The target was the nitrite reductase small subunit NirD, from Pseudomonadota.

Target sequence: MDKMTNWTDICDVNDILPNSGRAALYGGEQVAIFRITRNGKDAYFAVGNYDPCSGANVMSRGIVGNIGDKTVVASPVYKQHFCLDTGECLEEGQNLKTWPVRVEGDRVLLTS

Starting antibody Fv: VH: QVQLQESGPGLVKPSQTLSLTCSFSGFPLTDEVDMDGWIRQPSGKGLEWLAHILWDDGTNYNPSLKSRLTISKDTSKNQVSLKITSVTAADTAVYFCAHADYDVLVLAYWGQGTLVTVSS VL: DIQMTQSTSSLSASVGDRVTITCRASQSVAFGLNWYQQKPGKAVKLLIYYVSNLQSGVPSRFSGSGSGTDYTLTISSLQQEDFATYFCQQDLGKHWTFGQGTKLEIK

Modelled complex:
Amino acid sequence: MDKMTNWTDICDVNDILPNSGRAALYGGEQVAIFRITRNGKDAYFAVGNYDPCSGANVMSRGIVGNIGDKTVVASPVYKQHFCLDTGECLEEGQNLKTWPVRVEGDRVLLTS
Amino acid sequence: QVQLQESGPGLVKPSQTLSLTCSFSGFPLTDEVDMDGWIRQPSGKGLEWLAHILWDDGTNYNPSLKSRLTISKDTSKNQVSLKITSVTAADTAVYFCAHADYDVLVLAYWGQGTLVTVSS
Amino acid sequence: DIQMTQSTSSLSASVGDRVTITCRASQSVAFGLNWYQQKPGKAVKLLIYYVSNLQSGVPSRFSGSGSGTDYTLTISSLQQEDFATYFCQQDLGKHWTFGQGTKLEIK
């Protein structure tokens, strides 16, 4: 229900480089927000910054890419791949939590 | 600039424990996350990964060397150490330490290596 | 464990040549593939990480490609300083392996 959802202003779209991530605090949690640029269009995804495979808050530094039809981020430590849209770990391991992301004007917004 | 220097005994007798130390310098702290590893190379042969240790003292070891390896870190001295027990002539090699780049945890910085010879 | 095979142990080439070095994994490494350069008596140098990303300070004549089990390192126009041994390495997960190395020699 979009009208009832509280959206929090996090950053400018240009604070996140194309095809990379930036960490932010939201609701007491570290969230990695990714900007994926394809064919001149941006899509934004938010996943937990905590990498359950390595035990560190590093997912914002992960390597973005594709495996099949899935847009993924690889842990910078052990290279496990997580789907940016669902948080699903493609290897053996725990999934990442995800948050809805919206862009309004030049601002990136998160909600719970 | 990160600089790494291996230190070791040069010569070790069979069945003894080989102890190696890697000293780090020039790197600004930082960072929540880094990784250090040990790799060896017997004369005329390839590189063999031995172990790595994370900033939180988590460790991973080459399974073919089983429980002969111990990696440890002393953050107060900026040192990482490797012990190899029950050495044989097959452990004769140049031993390298290496450090992972903060942005992408891949072994971007390597020491020059130290030769260890296992001989009676 | 994942085995990394460089089927060519030694390769002869001349300055100016285009050189391709191959690496095969025993199972998919899902782009967890790096390339290193070693010259005699020198520290090992990272060239390429995550298949195709060029490490800072590495000349643009080096490139990497591949997916799944098959990966290549290419040197587009060989220079005198490129004569060295080249290793691939997989770093998917907690147990890492290197290929045997490919020595690039002066023809």

Nothing here was measured at the bench: the structures and the effects on binding were all computed predictions.

## Variant 1: H:36 and H:105

We began with H:D36->E + H:L105->A, a predicted loss against the starting design. (H: and L: mark the antibody's heavy and light chains, each numbered sequentially; unprefixed residues are the target's.) H:L105, in CDR-H3, had rested against P76 and V77 and made a backbone hydrogen bond to K79, while H:D36 had no consistent partner. The variant could not be placed reliably. Alanine may have removed useful hydrophobic bulk, though either replacement could have been responsible.

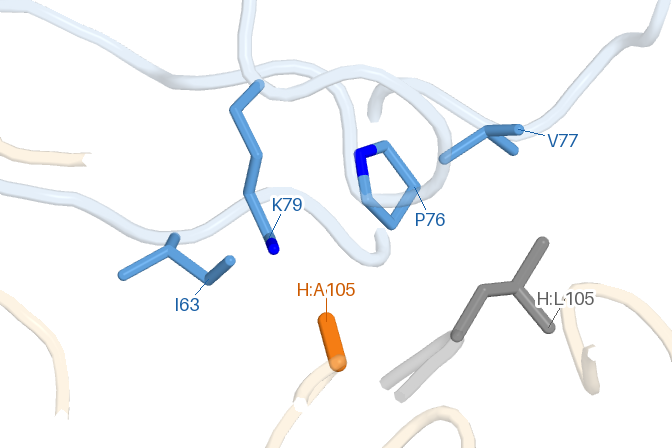
H:L105->A is shown with I63, P76, V77 and K79, with the old side chain gray, the new one orange and target residues blue. Only one of the repeated predictions is pictured each time, with dashes for its possible hydrogen bonds; only those that persist from model to model count as bonds in the text.

## Variant 2: H:33 and L:94

Back on the starting design, H:V33->K + L:K94->L was predicted to be severely damaging. H:V33, in CDR-H1, had touched V58, and L:K94, in CDR-L3, had lain against Y78. No trustworthy complex emerged. A charge beside the nonpolar V58 was a plausible problem, but it could not be separated from the light-chain replacement.

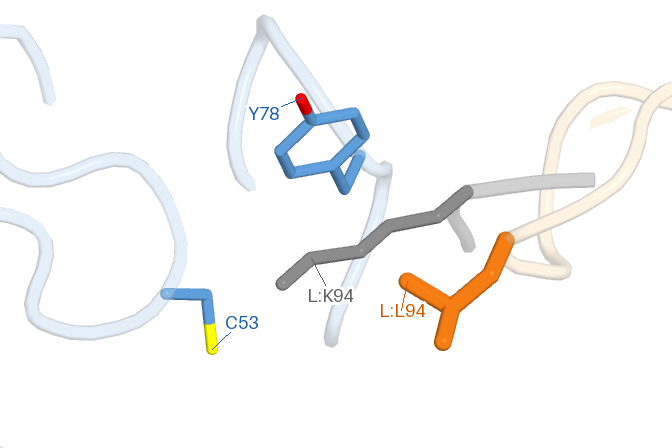
L:K94->L is overlaid on the earlier pose, near C53 and Y78.

## Variant 3: L:91 and L:92

L:D91->W + L:L92->W brought a large predicted loss. Both CDR-L3 residues had pressed against K79, with the aspartate forming a salt bridge to it. Two tryptophans removed that negative charge and probably crowded the lysine, although their placement remained uncertain.

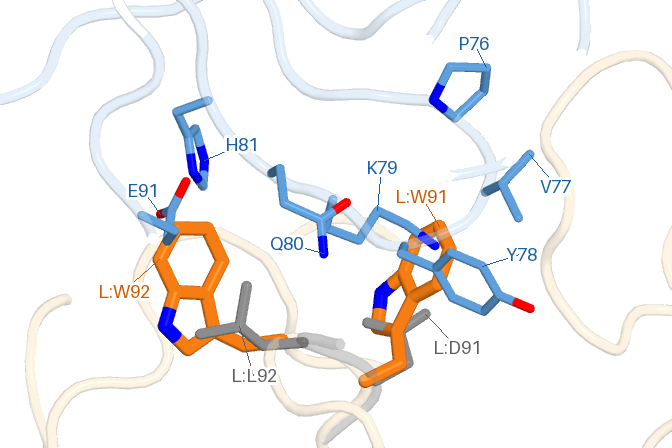
L:D91->W + L:L92->W is superimposed on the earlier pose, around Y78, K79, H81 and E91.

## Variant 4: H:54 and L:30

Next came H:L54->R + L:A30->K, predicted to be very damaging. H:L54, in CDR-H2, had leaned on Y78, and L:A30, in CDR-L1, had made a backbone hydrogen bond to H81. A long, positive side chain may have suited one or both sites poorly, but there was no dependable structure to tell us which.

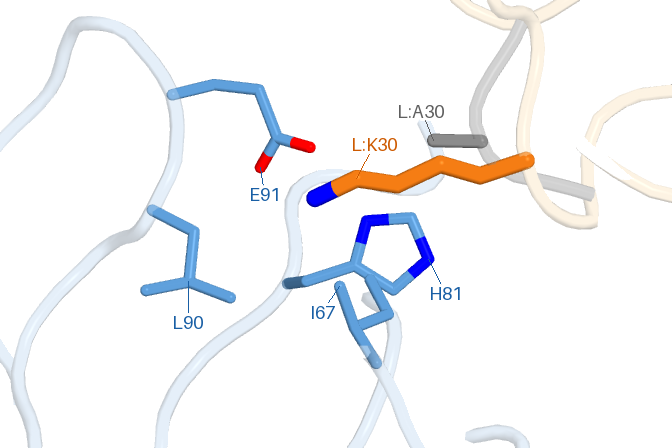
L:A30->K is laid onto the earlier pose beside I67, H81, L90 and E91.

## Variant 5: H:60 and L:30

H:N60->D + L:A30->Y was predicted to be advantageous and became the running best. In CDR-H2, H:D60 kept the asparagine's hydrogen bond to Y78 and also settled against that residue. L:Y30 lay on I67 and H81, and the backbone hydrogen bond to H81 passed to its neighbour, L:F31. Elsewhere, H:V33 reached R61 and H:W55 left S54. An aromatic ring could plausibly cover I67 and H81 better than a methyl group, but the predicted gain belonged to the pair.

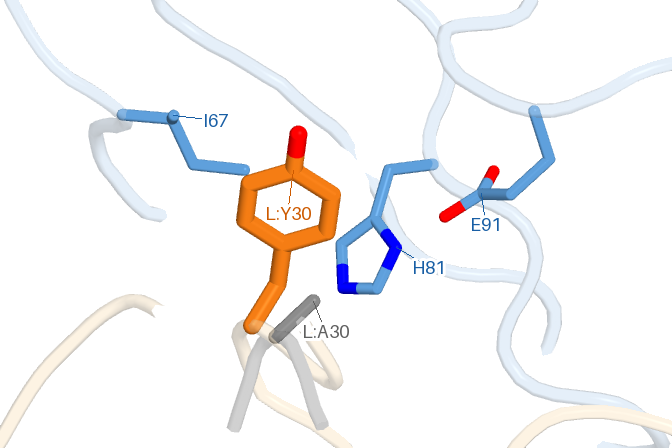
L:A30->Y appears with I67, H81 and E91.

## Variant 6: L:91

On this new background, L:D91->W alone gave a large predicted loss. The aspartate had paired with the positive charge of K79; with tryptophan there, the antibody found no convincing placement. This single replacement suggested that the position needed the charge, the small size, or both.

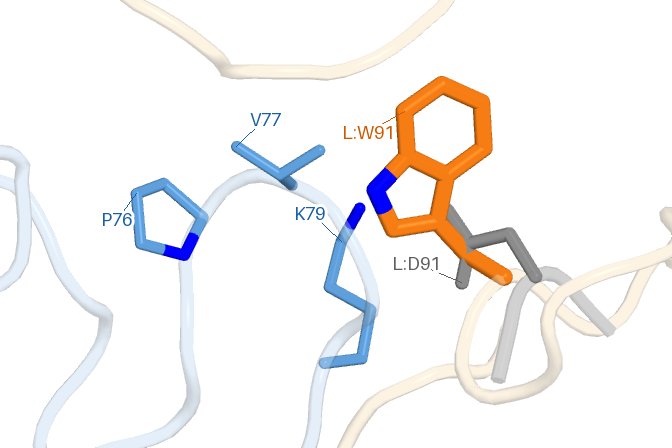
L:D91->W is overlaid on the earlier pose with P76, V77 and K79.

## Variant 7: H:105 and L:91

H:L105->M + L:D91->W was predicted to be severely damaging. Methionine preserved the hydrophobic character that leucine had offered P76 and V77, but K79 again lacked its acidic partner, and the binding geometry was unresolved. Since the tryptophan had caused a large predicted loss by itself, we learned little about methionine.

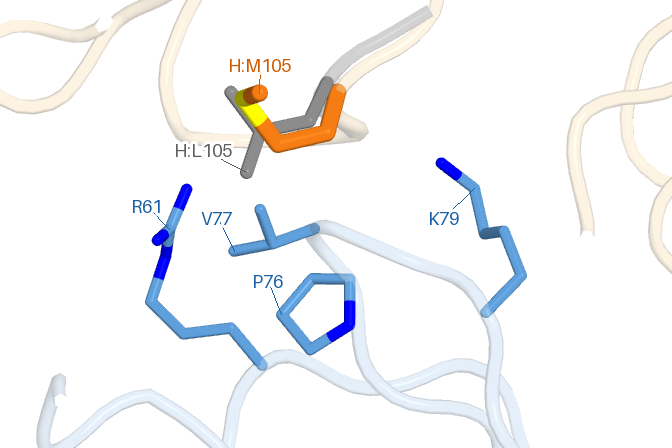
H:L105->M is placed on the earlier pose among R61, P76, V77 and K79.

## Variant 8: L:32 and L:92

With L:G32->W + L:L92->Y we saw a predicted gain, and both replacements were carried forward. L:G32, in CDR-L1, had only grazed H81. Tryptophan spread across I63, A74, K79 and H81 and hydrogen-bonded to the histidine. L:Y92 retained leucine's contacts with K79 and E91, added H81, and formed a hydrogen bond to E91.

Notice that each ring offered both a broad surface and a polar group. Together they apparently outweighed some costs: H:V33 slipped off R61, and the backbone hydrogen bonds from H:Y102 to R61 and from H:L105 to K79 disappeared.

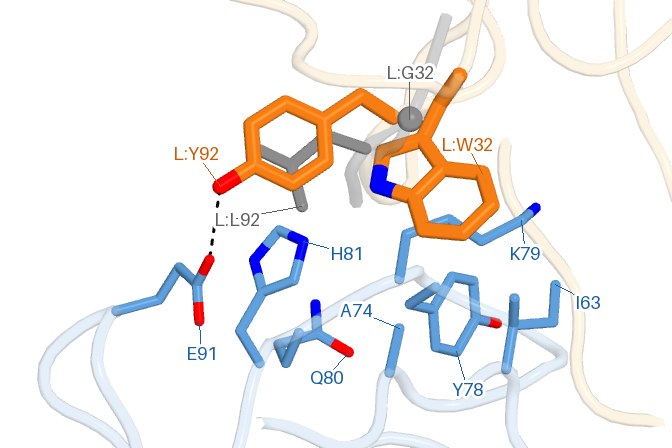
L:G32->W + L:L92->Y is shown with I63, A74, K79, H81 and E91.

## Variant 9: L:92

L:Y92->W was predicted to be highly damaging. Tyrosine had fitted against K79, H81 and E91, whereas the tryptophan variant yielded no reliable arrangement. So being aromatic was not enough. The larger ring probably fitted badly, or could not reproduce the hydrogen bond to E91.

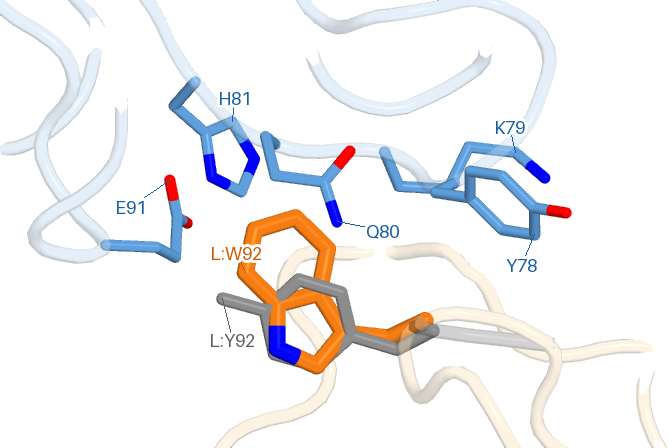
L:Y92->W is superimposed on the earlier pose near K79, H81 and E91.

## Variant 10: L:92 and L:93

L:Y92->D + L:G93->M produced a large predicted loss. Beside the tyrosine, L:G93 had joined Y78 through a hydrogen bond between their backbones. Aspartate removed the ring and may have repelled E91, while methionine may have obstructed that close backbone approach. The modelled complex was too uncertain to settle either idea.

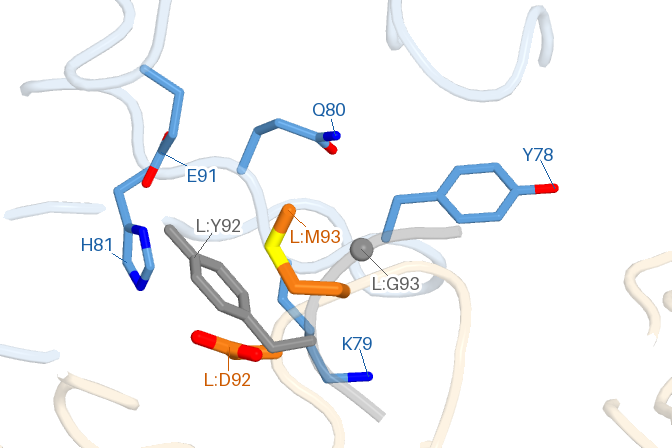
L:Y92->D + L:G93->M appears with Y78, K79, H81 and E91.

## Variant 11: H:102

H:Y102->K was predicted to be tolerated, leaving the running best unchanged. This CDR-H3 tyrosine had lain against V58 and R61; lysine instead made a backbone hydrogen bond to R61. Either the ring contributed little, or the new bond roughly compensated for it.

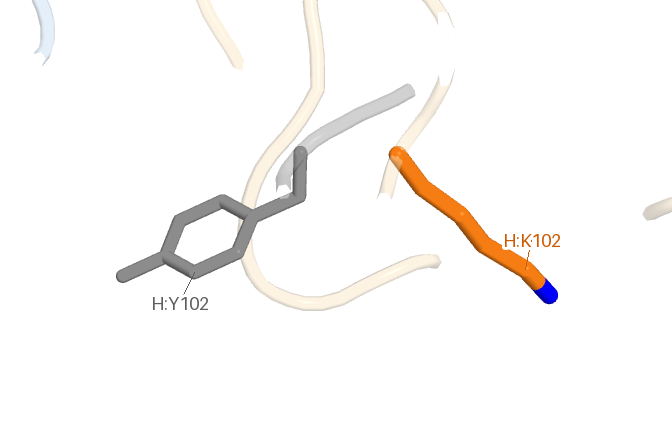
H:Y102->K is shown with the old binder laid onto the new pose and no target residue near enough to draw.

## Variant 12: H:58

H:G58->K gave a predicted gain and joined the running best. Glycine at this CDR-H2 position had made no lasting contact, but lysine hydrogen-bonded to the backbone of S54. Its length probably let it carry a donor to a target loop that glycine could not reach.

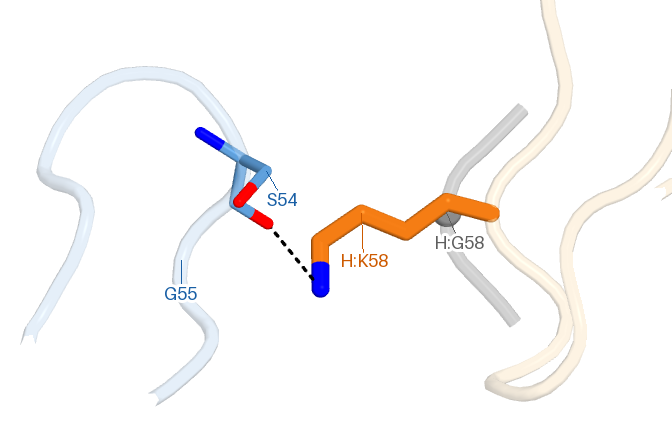
H:G58->K is shown beside S54 and G55.

## Variant 13: H:33 and L:94

H:V33->L + L:K94->R made essentially no predicted difference and was not kept. In the running best, H:V33 was touching R61 again; leucine touched V58 as well. Arginine lay against Y78 as lysine had. Both replacements preserved the original chemistry, which may explain why the pair was tolerated.

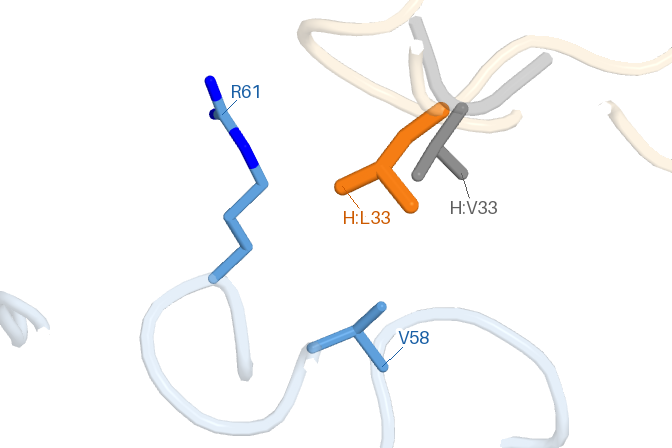
H:V33->L, from the paired replacement, appears with V58 and R61.

## Variant 14: H:33

Taken alone, H:V33->L was predicted to be tolerated, and valine stayed. Leucine again added V58 to the contact with R61, so an extra contact did not guarantee a predicted gain. Comparing the two variants also suggested that L:K94->R had been about neutral.

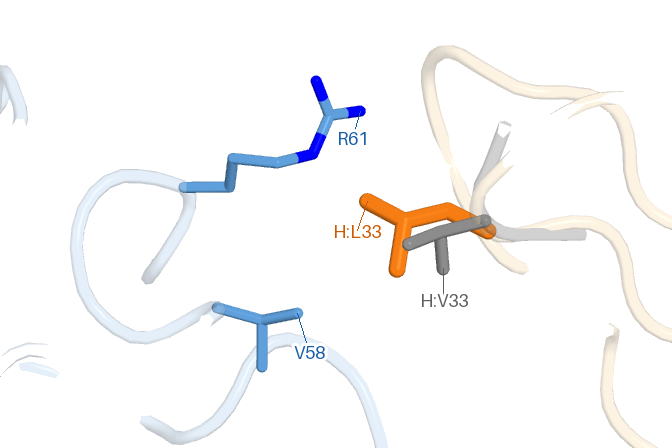
The single replacement H:V33->L appears with V58 and R61.

## Variant 15: H:28 and H:100

H:P28->S + H:A100->V was predicted to be advantageous and was carried forward. Neither position, in CDR-H1 and CDR-H3 respectively, consistently touched the target before or after. Around them, H:E32 gained A56 and H:V33 gained V58 and P76, while H:W55 and H:L105 left V77 and H:Y102 left R61. The loops may have shifted indirectly, but the contacts did not clearly explain the result.

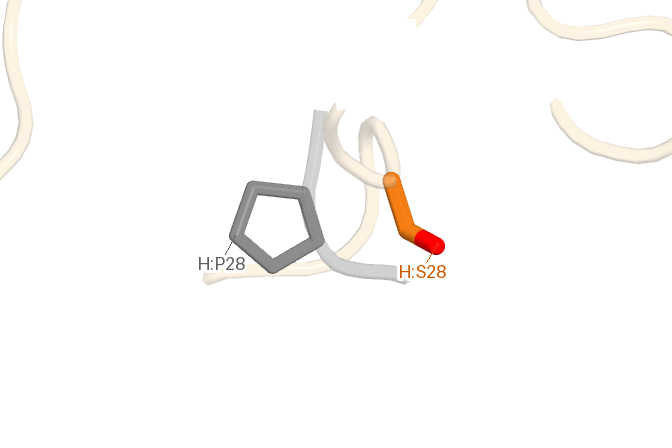
H:P28->S is shown with the old binder overlaid on the new pose and no target residue within drawing distance.

## Variant 16: H:105 and L:32

H:L105->Q + L:W32->V led to a large predicted loss. H:L105 had by now regained its backbone hydrogen bond to K79 and sat against I63 and P76; glutamine kept only P76. Valine retained only K79, giving up tryptophan's contacts with I63, A74 and H81, including the hydrogen bond. L:F31 picked up I63, V72 and A74, and H:M35 lost Y78. Poorer hydrophobic coverage and the missing hydrogen bonds probably mattered, though neither replacement was tested alone.

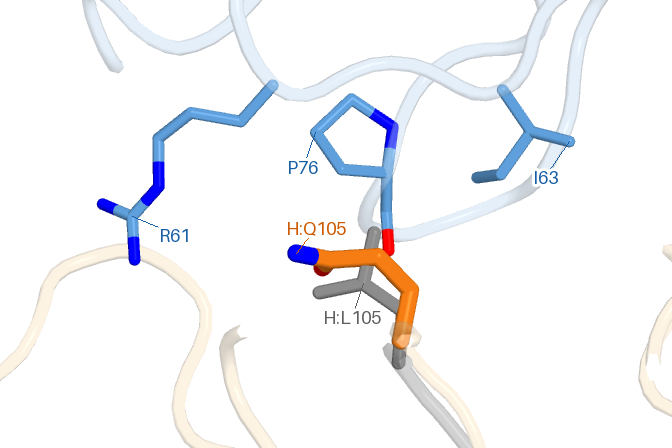
H:L105->Q is shown with R61, I63 and P76.

## What NirD asked of a binder

The overall best was variant 15, a large predicted gain over the start. It carried H:P28->S + H:G58->K + H:N60->D + H:A100->V + L:A30->Y + L:G32->W + L:L92->Y.

Final sequence: VH: QVQLQESGPGLVKPSQTLSLTCSFSGFSLTDEVDMDGWIRQPSGKGLEWLAHILWDDKTDYNPSLKSRLTISKDTSKNQVSLKITSVTAADTAVYFCAHVDYDVLVLAYWGQGTLVTVSS VL: DIQMTQSTSSLSASVGDRVTITCRASQSVYFWLNWYQQKPGKAVKLLIYYVSNLQSGVPSRFSGSGSGTDYTLTISSLQQEDFATYFCQQDYGKHWTFGQGTKLEIK

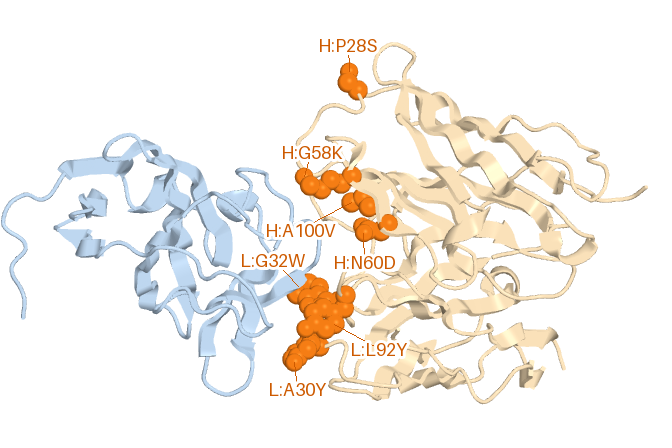
The whole final complex is shown with the target pale blue, the binder pale orange and side chains that differ from the start as orange spheres.

The predictions favored an interface built around Y78, K79 and H81. On the light chain, that meant a small acid, L:D91, paired with K79, and aromatics nearby: L:Y30 over I67 and H81, L:W32 spanning I63, A74, K79 and H81, and L:Y92 hydrogen-bonded to E91. Y78 was held by nonpolar H:M35 and H:L54, the long side chain of L:K94, and hydrogen bonds from H:D60 and the L:G93 backbone.

Elsewhere on the heavy chain, they favored hydrophobic H:L105 against I63 and P76, valine or leucine at H:33, and a long donor, H:K58, reaching S54. H:S28 and H:V100 helped as a pair for unclear reasons, and H:102 accepted tyrosine or lysine.

The clearest thing to avoid was tryptophan at L:91 or L:92. With less certainty, because these came in pairs, the predictions also disfavored positive charges at H:33, H:54 or L:30, a small or polar residue at H:105, shrinking L:W32, and an acid at L:92 alongside bulk at L:93.